# Tuning a helical minibinder against a rhodanese-related sulfurtransferase

The starting design was a 93-residue minibinder that rested its second and fourth helices against a rhodanese-related sulfurtransferase from Candidatus Nanohaloarchaeota. All structures and effects on binding described here came from computational prediction, and none was measured.

Target sequence: MDTITTEELQQLKDSGKPFRLVDVLSIDHFQEEHIQGAVNLPLSDIASEAMDRFDMNDEIIVYCKDKECSASPKAAAKLESIGFQNVKDYEEGLKGWKNAGKPTES

Starting binder: QHMKFSKEKFKGAAKKDLDKAQKKYDKAKSPDKKMKAPMKLFVKQEKNGTKIMLAIAKFLLANMERLAKNNPKDKKNYEYYANLYRRHVKELQ

Modelled complex:
């Protein structure tokens, strides 16, 4: 399972390279607050929706609430089992992003 | 490069799903598009039992192995999916 740090995620956002930042919690959690530029795809919907929303070669970074949240490593594993080739887990999640003083949106 | 699901052992909704995936596979013009419907059907069958998942995984594996052999420029991509479905076949047996 590949992971990405807060600094690496910031560098990726700064680079202008295309990637998919995916909040894997419920729509309610996403609407309350999410990392700037994220889209929502709940873990429970990955099997039915991921292949329609993303290309198999897209750079995909999944995250959830914090390091103790298991939804993002499960989402990463599910995406990999479907065949997505470039998946990383941002383990520090929304909490780690906010603790680093980084922007969120609603 | 026309491959067929082995469908004779399936009935009802399972056979209809395989027929639909076969039809989409036959109509699509690029290898990536041809494999999309079988891959989506494989994921969809997770709760419907390992027998149909195994049949689809074997179909996908054979296709990816043949594509890797016949398309040297894209061999890495097709080998990636051959390895993926080889693992799924092993898990489902």

On binder helix 2, Met39 and Lys40 lay against target Met51, while Val43 met target Ala47 and Ile82. Salt bridges joined binder Lys40 to target Asp52, and the binder's loop residue Glu46 to target Lys78.

On binder helix 4, Asn77 hydrogen-bonded to target Gln85, and Tyr80 leaned on the same residue. Binder Tyr81 packed against target Gly83 and Gln85, hydrogen-bonding to both the glycine backbone and the glutamine. Binder Leu84 and His88 covered target Ser81, with the histidine bonding to its backbone.

Every change below is in the binder. Each candidate was built on, and compared with, the best design so far, called the reference.

## 1. Lys40Asp + Val43Leu + Tyr81Phe + Tyr85Leu

Predicted binding was reduced, and the candidate could not be placed reliably on the target. Aspartate reversed the charge facing target Asp52, while phenylalanine removed the hydroxyl available to target Gly83 and Gln85. Either could have hurt, but the changes were not separated.

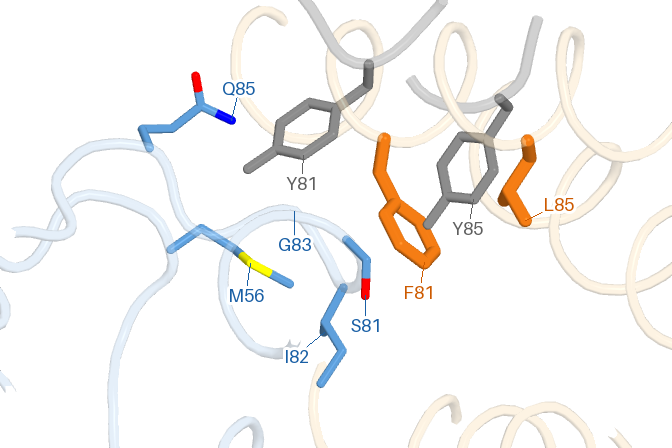
Tyr81Phe and Tyr85Leu near target Ile82, Gly83 and Gln85, with old side chains in gray, new ones in orange and target residues in blue. In every panel, a dashed line is a polar contact in that particular model; the description keeps to bonds found in a majority of the models.

## 2. Glu46Phe + Tyr80Ser + Tyr81Met + Leu84Phe

The predicted effect was negative, with no dependable binding geometry. The candidate gave up the acid that paired with target Lys78 and the rings that lay against target Gln85, plausibly weakening separate parts of the interface at once.

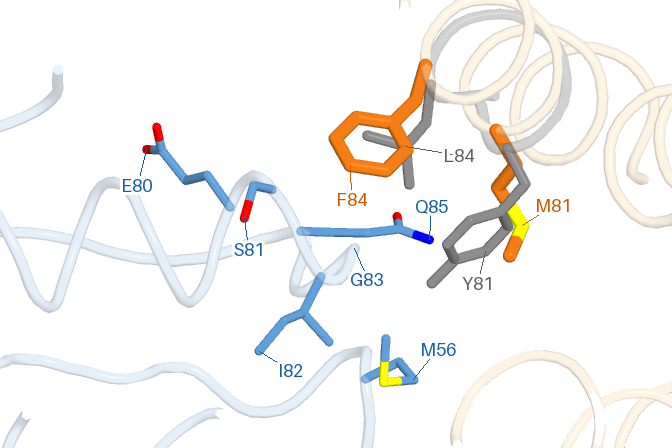
Tyr81Met and Leu84Phe, superimposed on the earlier design's pose, beside target Ser81, Gly83 and Gln85.

## 3. Tyr80Phe

Predicted binding was improved, making this the reference. Phenylalanine kept the packing against target Gln85 and also reached Gly83, although binder His88 stopped packing against target Ser81. The old hydroxyl had formed no hydrogen bond with the target, so removing it may have let the ring settle more closely onto the loop.

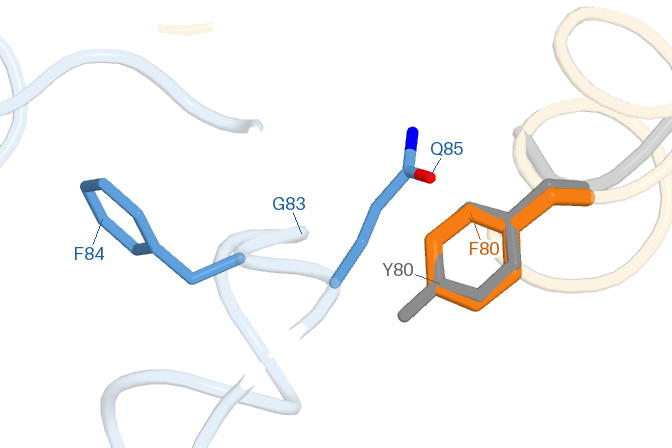
Tyr80Phe beside target Gly83, Phe84 and Gln85.

## 4. Tyr81His

Predicted affinity was much lower, and the binder's placement became uncertain. Histidine is aromatic and can form hydrogen bonds, but it is shorter than tyrosine. It probably could not reach the target's Gly83 backbone and Gln85 while preserving the ring packing.

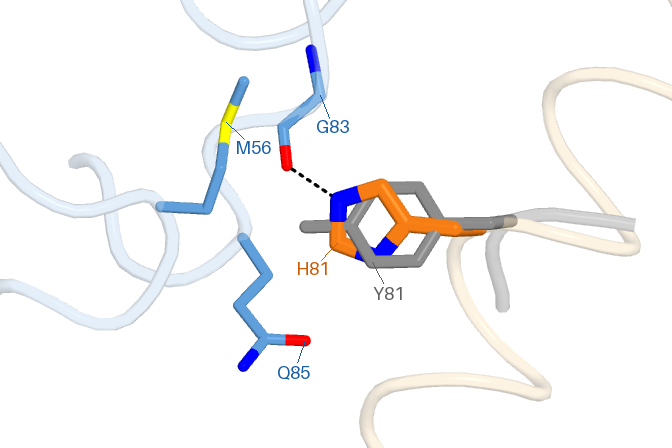
Tyr81His with target Met56, Gly83 and Gln85.

## 5. Glu46Ser + Phe80Leu + Tyr81Pro

This combination was predicted to be strongly deleterious, and no trustworthy complex emerged. It removed the partner of target Lys78 along with the rings over target Gly83 and Gln85. Proline, which lacks a backbone amide hydrogen, may also have distorted binder helix 4.

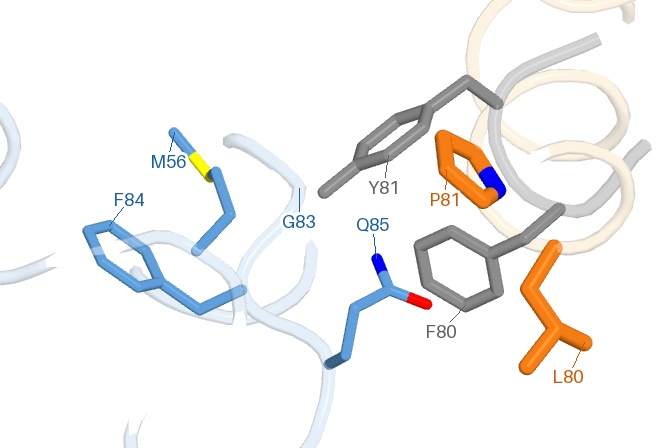
Tyr81Pro and Phe80Leu near target Gly83, Phe84 and Gln85.

## 6. Phe80Ile + Leu84Ala + Arg87Ala

Predicted binding was greatly reduced, leaving the docking unresolved. In the reference, binder Leu84 only grazed target residues Glu80 to Gly83, and binder Arg87 had no consistent partner. Losing the ring against target Gly83 and Gln85 was therefore a plausible cause, though not an isolated one.

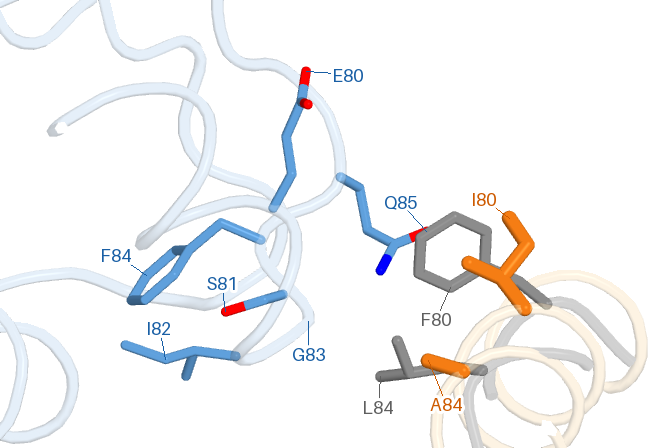
Phe80Ile and Leu84Ala along the target stretch from Glu80 to Gln85.

## 7. Phe80Leu

On its own, this change had a large negative predicted effect. No reliable arrangement replaced the one in which phenylalanine covered target Gly83 and Gln85. Hydrophobicity alone was apparently insufficient: glycine leaves the backbone exposed, and a flat ring may fit that surface better than a branched side chain.

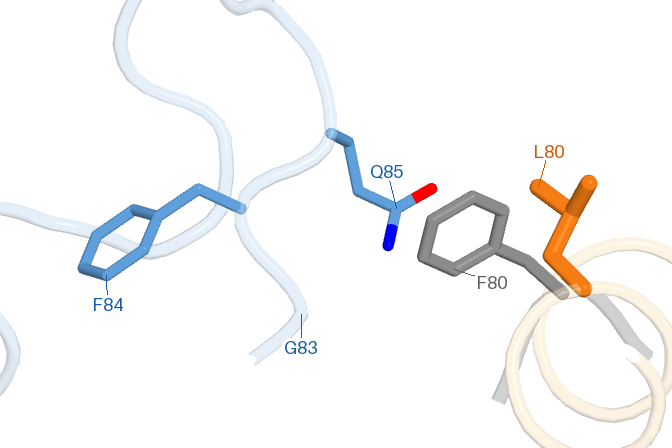
Phe80Leu facing target Gly83, Phe84 and Gln85.

## 8. Tyr25Trp + Pro38Val + Lys58Arg

Predicted affinity was higher, and all three changes were carried forward. None of these positions touched the target consistently, before or after. Elsewhere, binder Lys36 gained a hydrogen bond to the target's Met51 backbone and packing against its Met56. Binder Met39 reached target Ile82, while binder Phe80 lost its packing against target Gly83.

Replacing a proline may have regularized binder helix 2, but the predicted gain can only be assigned to the group.

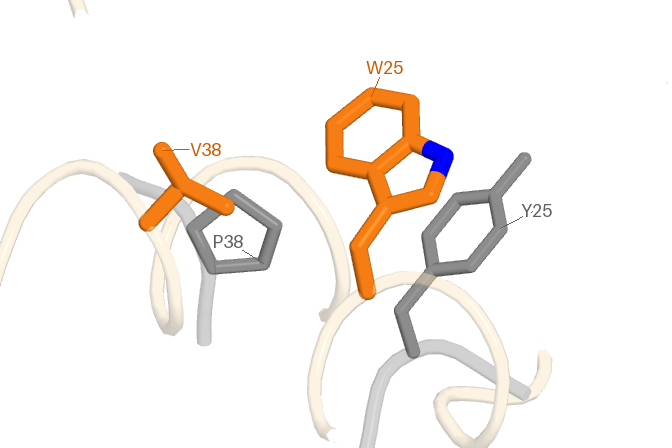
Tyr25Trp and Pro38Val, with no target residue close enough to draw.

## 9. Lys51Glu

This charge reversal was predicted to be beneficial and joined the reference. The position, on binder helix 3, had no lasting target contact with either side chain. Binder Lys36 and Met39 even lost their recent packing against target Met56 and Ile82, respectively, so the contacts did not explain the result.

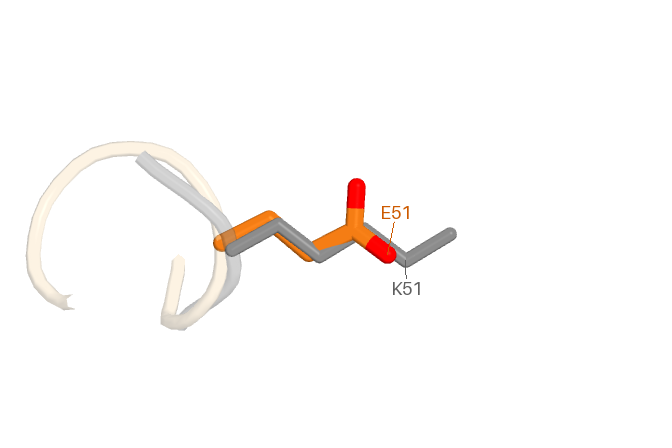
Binder Lys51Glu, with no target residue near enough to show.

## 10. Lys36Tyr + Val43Ile + Phe80Leu + Tyr85Asp

Predicted binding was sharply reduced, without a credible bound orientation. The set included Phe80Leu, already damaging alone in the predictions. It also enlarged the valine against target Ala47 and Ile82, put an acid near that nonpolar isoleucine, and placed a ring where lysine had brushed target Met51.

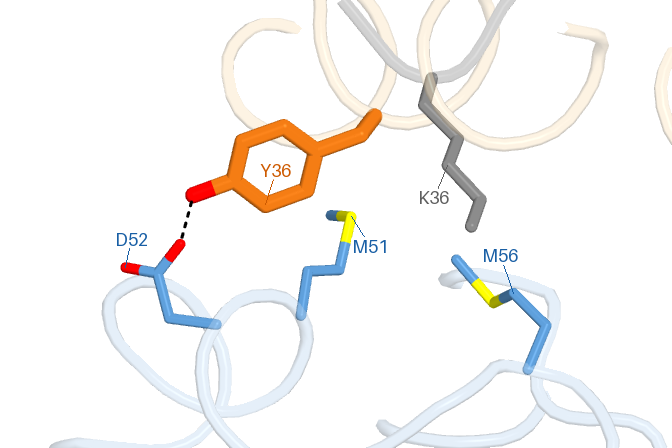
Lys36Tyr near target Met51, Asp52 and Met56.

## 11. Asp32Ala + Lys44Arg + Met53Lys + Ala62Lys

The predicted effect was strongly positive, and this candidate became the reference. These positions on binder helices 2 and 3 made no persistent target contact in either version, leaving no direct explanation. The set made the binder more positive, which might suit this acidic target, and could also have altered helix stability. No single change could be credited.

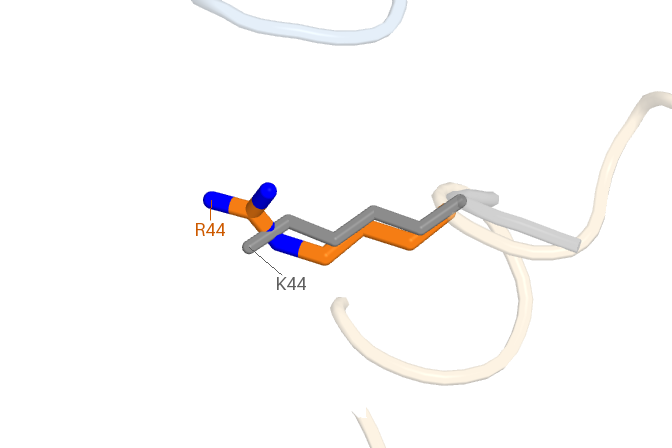
Lys44Arg, with no target residue within drawing range.

## 12. Lys36Asp + Glu46Phe + Phe80Met + Leu84Asn

Predicted affinity was far lower, and the complex was poorly defined. The replaced side chains had packed against target Met51, Ser81, Gly83 and Gln85 and supplied the salt bridge to target Lys78. With so much disturbed, the cause could not be narrowed down.

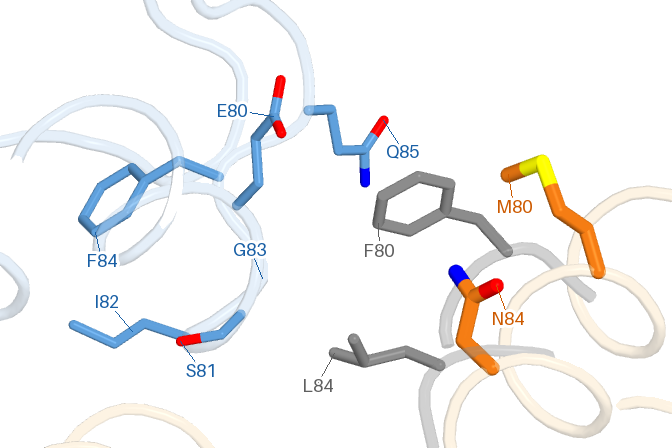
Leu84Asn and Phe80Met, overlaid on the earlier design's pose, near target Ser81, Gly83 and Gln85.

## 13. Leu84Val

Shortening this side chain reduced predicted binding. Leucine had rested against target Ser81, whereas valine only skimmed Ser81 and Gly83. Binder Tyr81 also lost its hydrogen bond to the target's Gly83 backbone, suggesting that leucine's reach helped seat the nearby tyrosine.

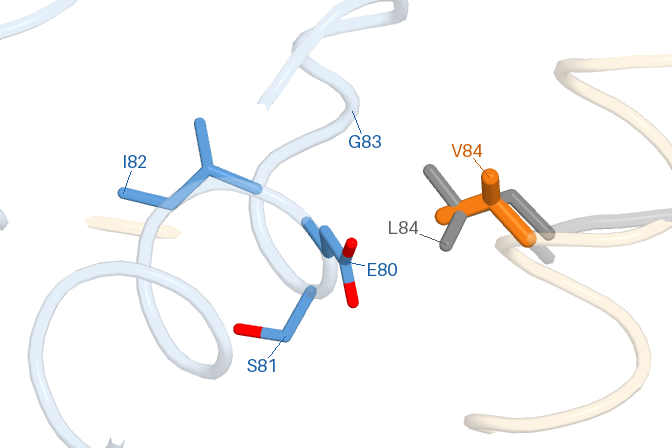
Leu84Val beside target Glu80, Ser81, Ile82 and Gly83.

## 14. Lys36Gln + Met39Tyr + Lys40Gly + Leu84Phe

Together these were predicted to be highly deleterious, and no convincing placement was found. The helix 2 changes replaced the side chains around target Met51 and removed the charge paired with target Asp52. Glycine may also have loosened the helix, and phenylalanine may have crowded target Ser81.

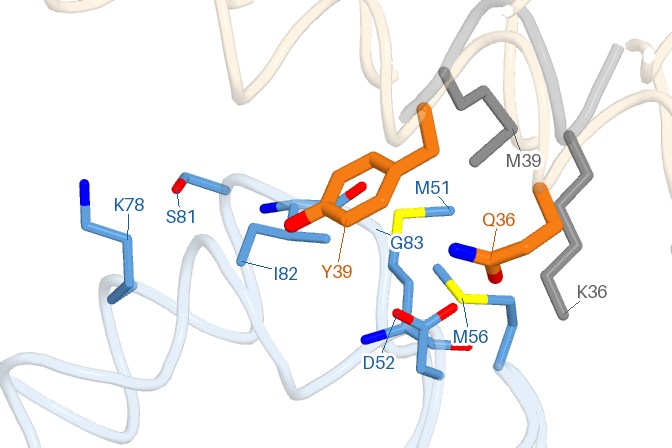
Met39Tyr and Lys36Gln, mapped onto the earlier design's pose, near target Met51, Asp52, Met56 and Ile82.

## 15. Met39Gln + Asn77Ser + Leu84Ile

Predicted binding was much reduced, with the binding mode left unclear. Glutamine made a nonpolar contact with target Met51 polar, serine shortened a hydrogen-bonding partner of target Gln85, and isoleucine reshaped the side chain over target Ser81. Any of these could have contributed.

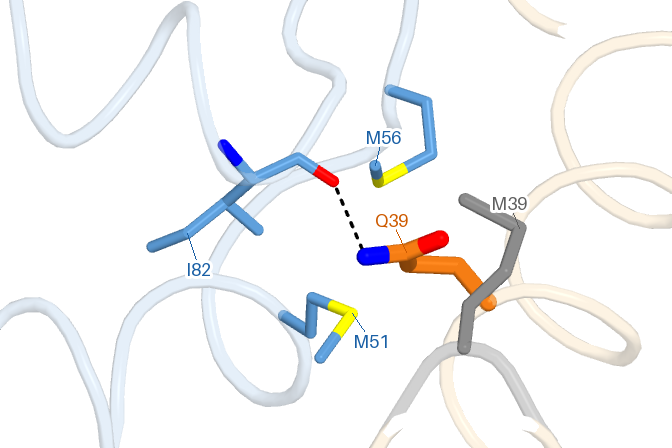
Met39Gln with target Met51, Met56 and Ile82.

## 16. Glu46Asn + Phe80Tyr + Tyr81Met

A large negative effect was predicted, and the partners had no well-supported arrangement. Besides undoing candidate 3, the set neutralized the partner of target Lys78. Methionine also could not reproduce tyrosine's hydrogen bonds to target Gly83 and Gln85, a likely cost given candidate 4.

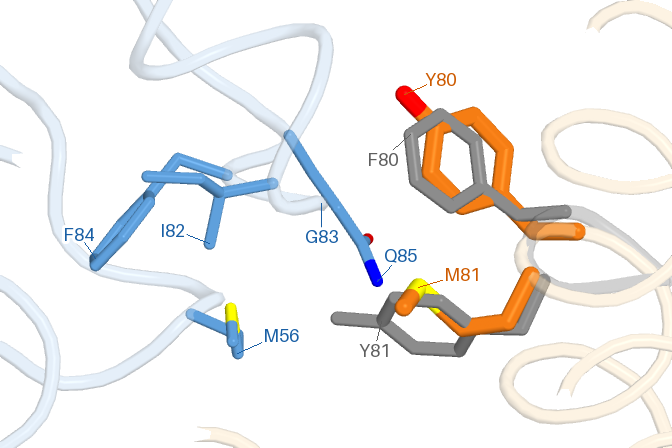
Tyr81Met and Phe80Tyr near target Gly83, Phe84 and Gln85.

## 17. Lys36Glu

Predicted affinity was lower. Lysine had lain against target Met51, but glutamate made only glancing contact, and binder Met39 lost its packing there too. Lysine's longer hydrocarbon stem probably suited the methionine better, and nearby target Asp52 may have repelled the new acid.

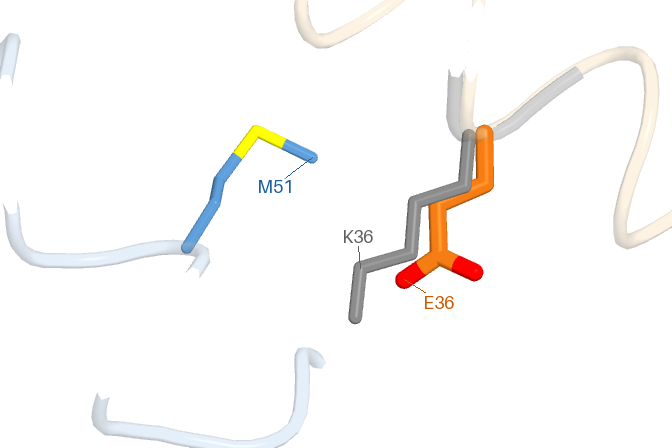
Lys36Glu next to target Met51.

## 18. Phe80Asn

This change was predicted to be deleterious. Asparagine traded ring packing against target Gly83 and Gln85 for a hydrogen bond to Gln85, while binder Asn77 and Tyr81 lost theirs to that residue. Binder Lys36 gained a bond to the target's Met51 backbone, but binder Met39 stopped packing there.

The new amide may have competed with its neighbours for target Gln85. Its ability to bond there might also explain why the predicted penalty was milder than leucine's, although the references differed.

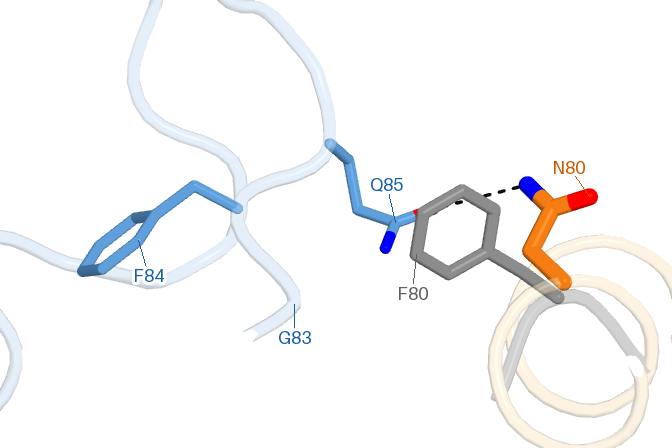
Phe80Asn beside target Gly83, Phe84 and Gln85.

## The final design and what the target favors

Candidate 11 was the best overall, with a confidently modelled interface and much better predicted binding than the start. It carried Tyr25Trp + Asp32Ala + Pro38Val + Lys44Arg + Lys51Glu + Met53Lys + Lys58Arg + Ala62Lys + Tyr80Phe.

Final binder: QHMKFSKEKFKGAAKKDLDKAQKKWDKAKSPAKKMKAVMKLFVRQEKNGTEIKLAIARFLLKNMERLAKNNPKDKKNYEFYANLYRRHVKELQ

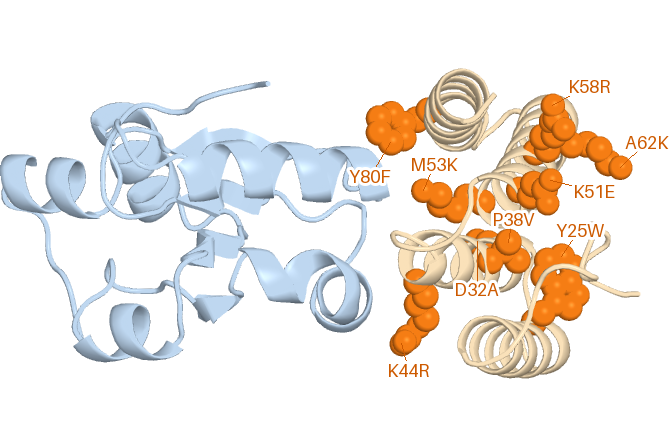
The final complex, with the target in pale blue, the binder in pale orange and side chains that differ from the start as orange spheres.

On binder helix 4, the predictions favored phenylalanine at 80 and tyrosine at 81, providing flat rings and a well-placed hydroxyl against target Gly83 and Gln85. They also preferred leucine to valine at binder position 84, over target Ser81. Binder Asn77 and His88 supplied flanking hydrogen bonds.

Around binder helix 2, the favored design placed the long side chains of Lys36, Met39 and Lys40 against target Met51, and nonpolar Val43 against target Ala47 and Ile82. Binder Lys40 and Glu46 complemented the charges of target Asp52 and Lys78. Of these binder positions, only 36 was tested alone.

The predictions argued against leucine or asparagine at binder position 80, histidine at 81 and glutamate at 36, and against every tested set that replaced several contact residues together. Apart from Tyr80Phe, they favored keeping the interface side chains and making changes in the helices that supported them.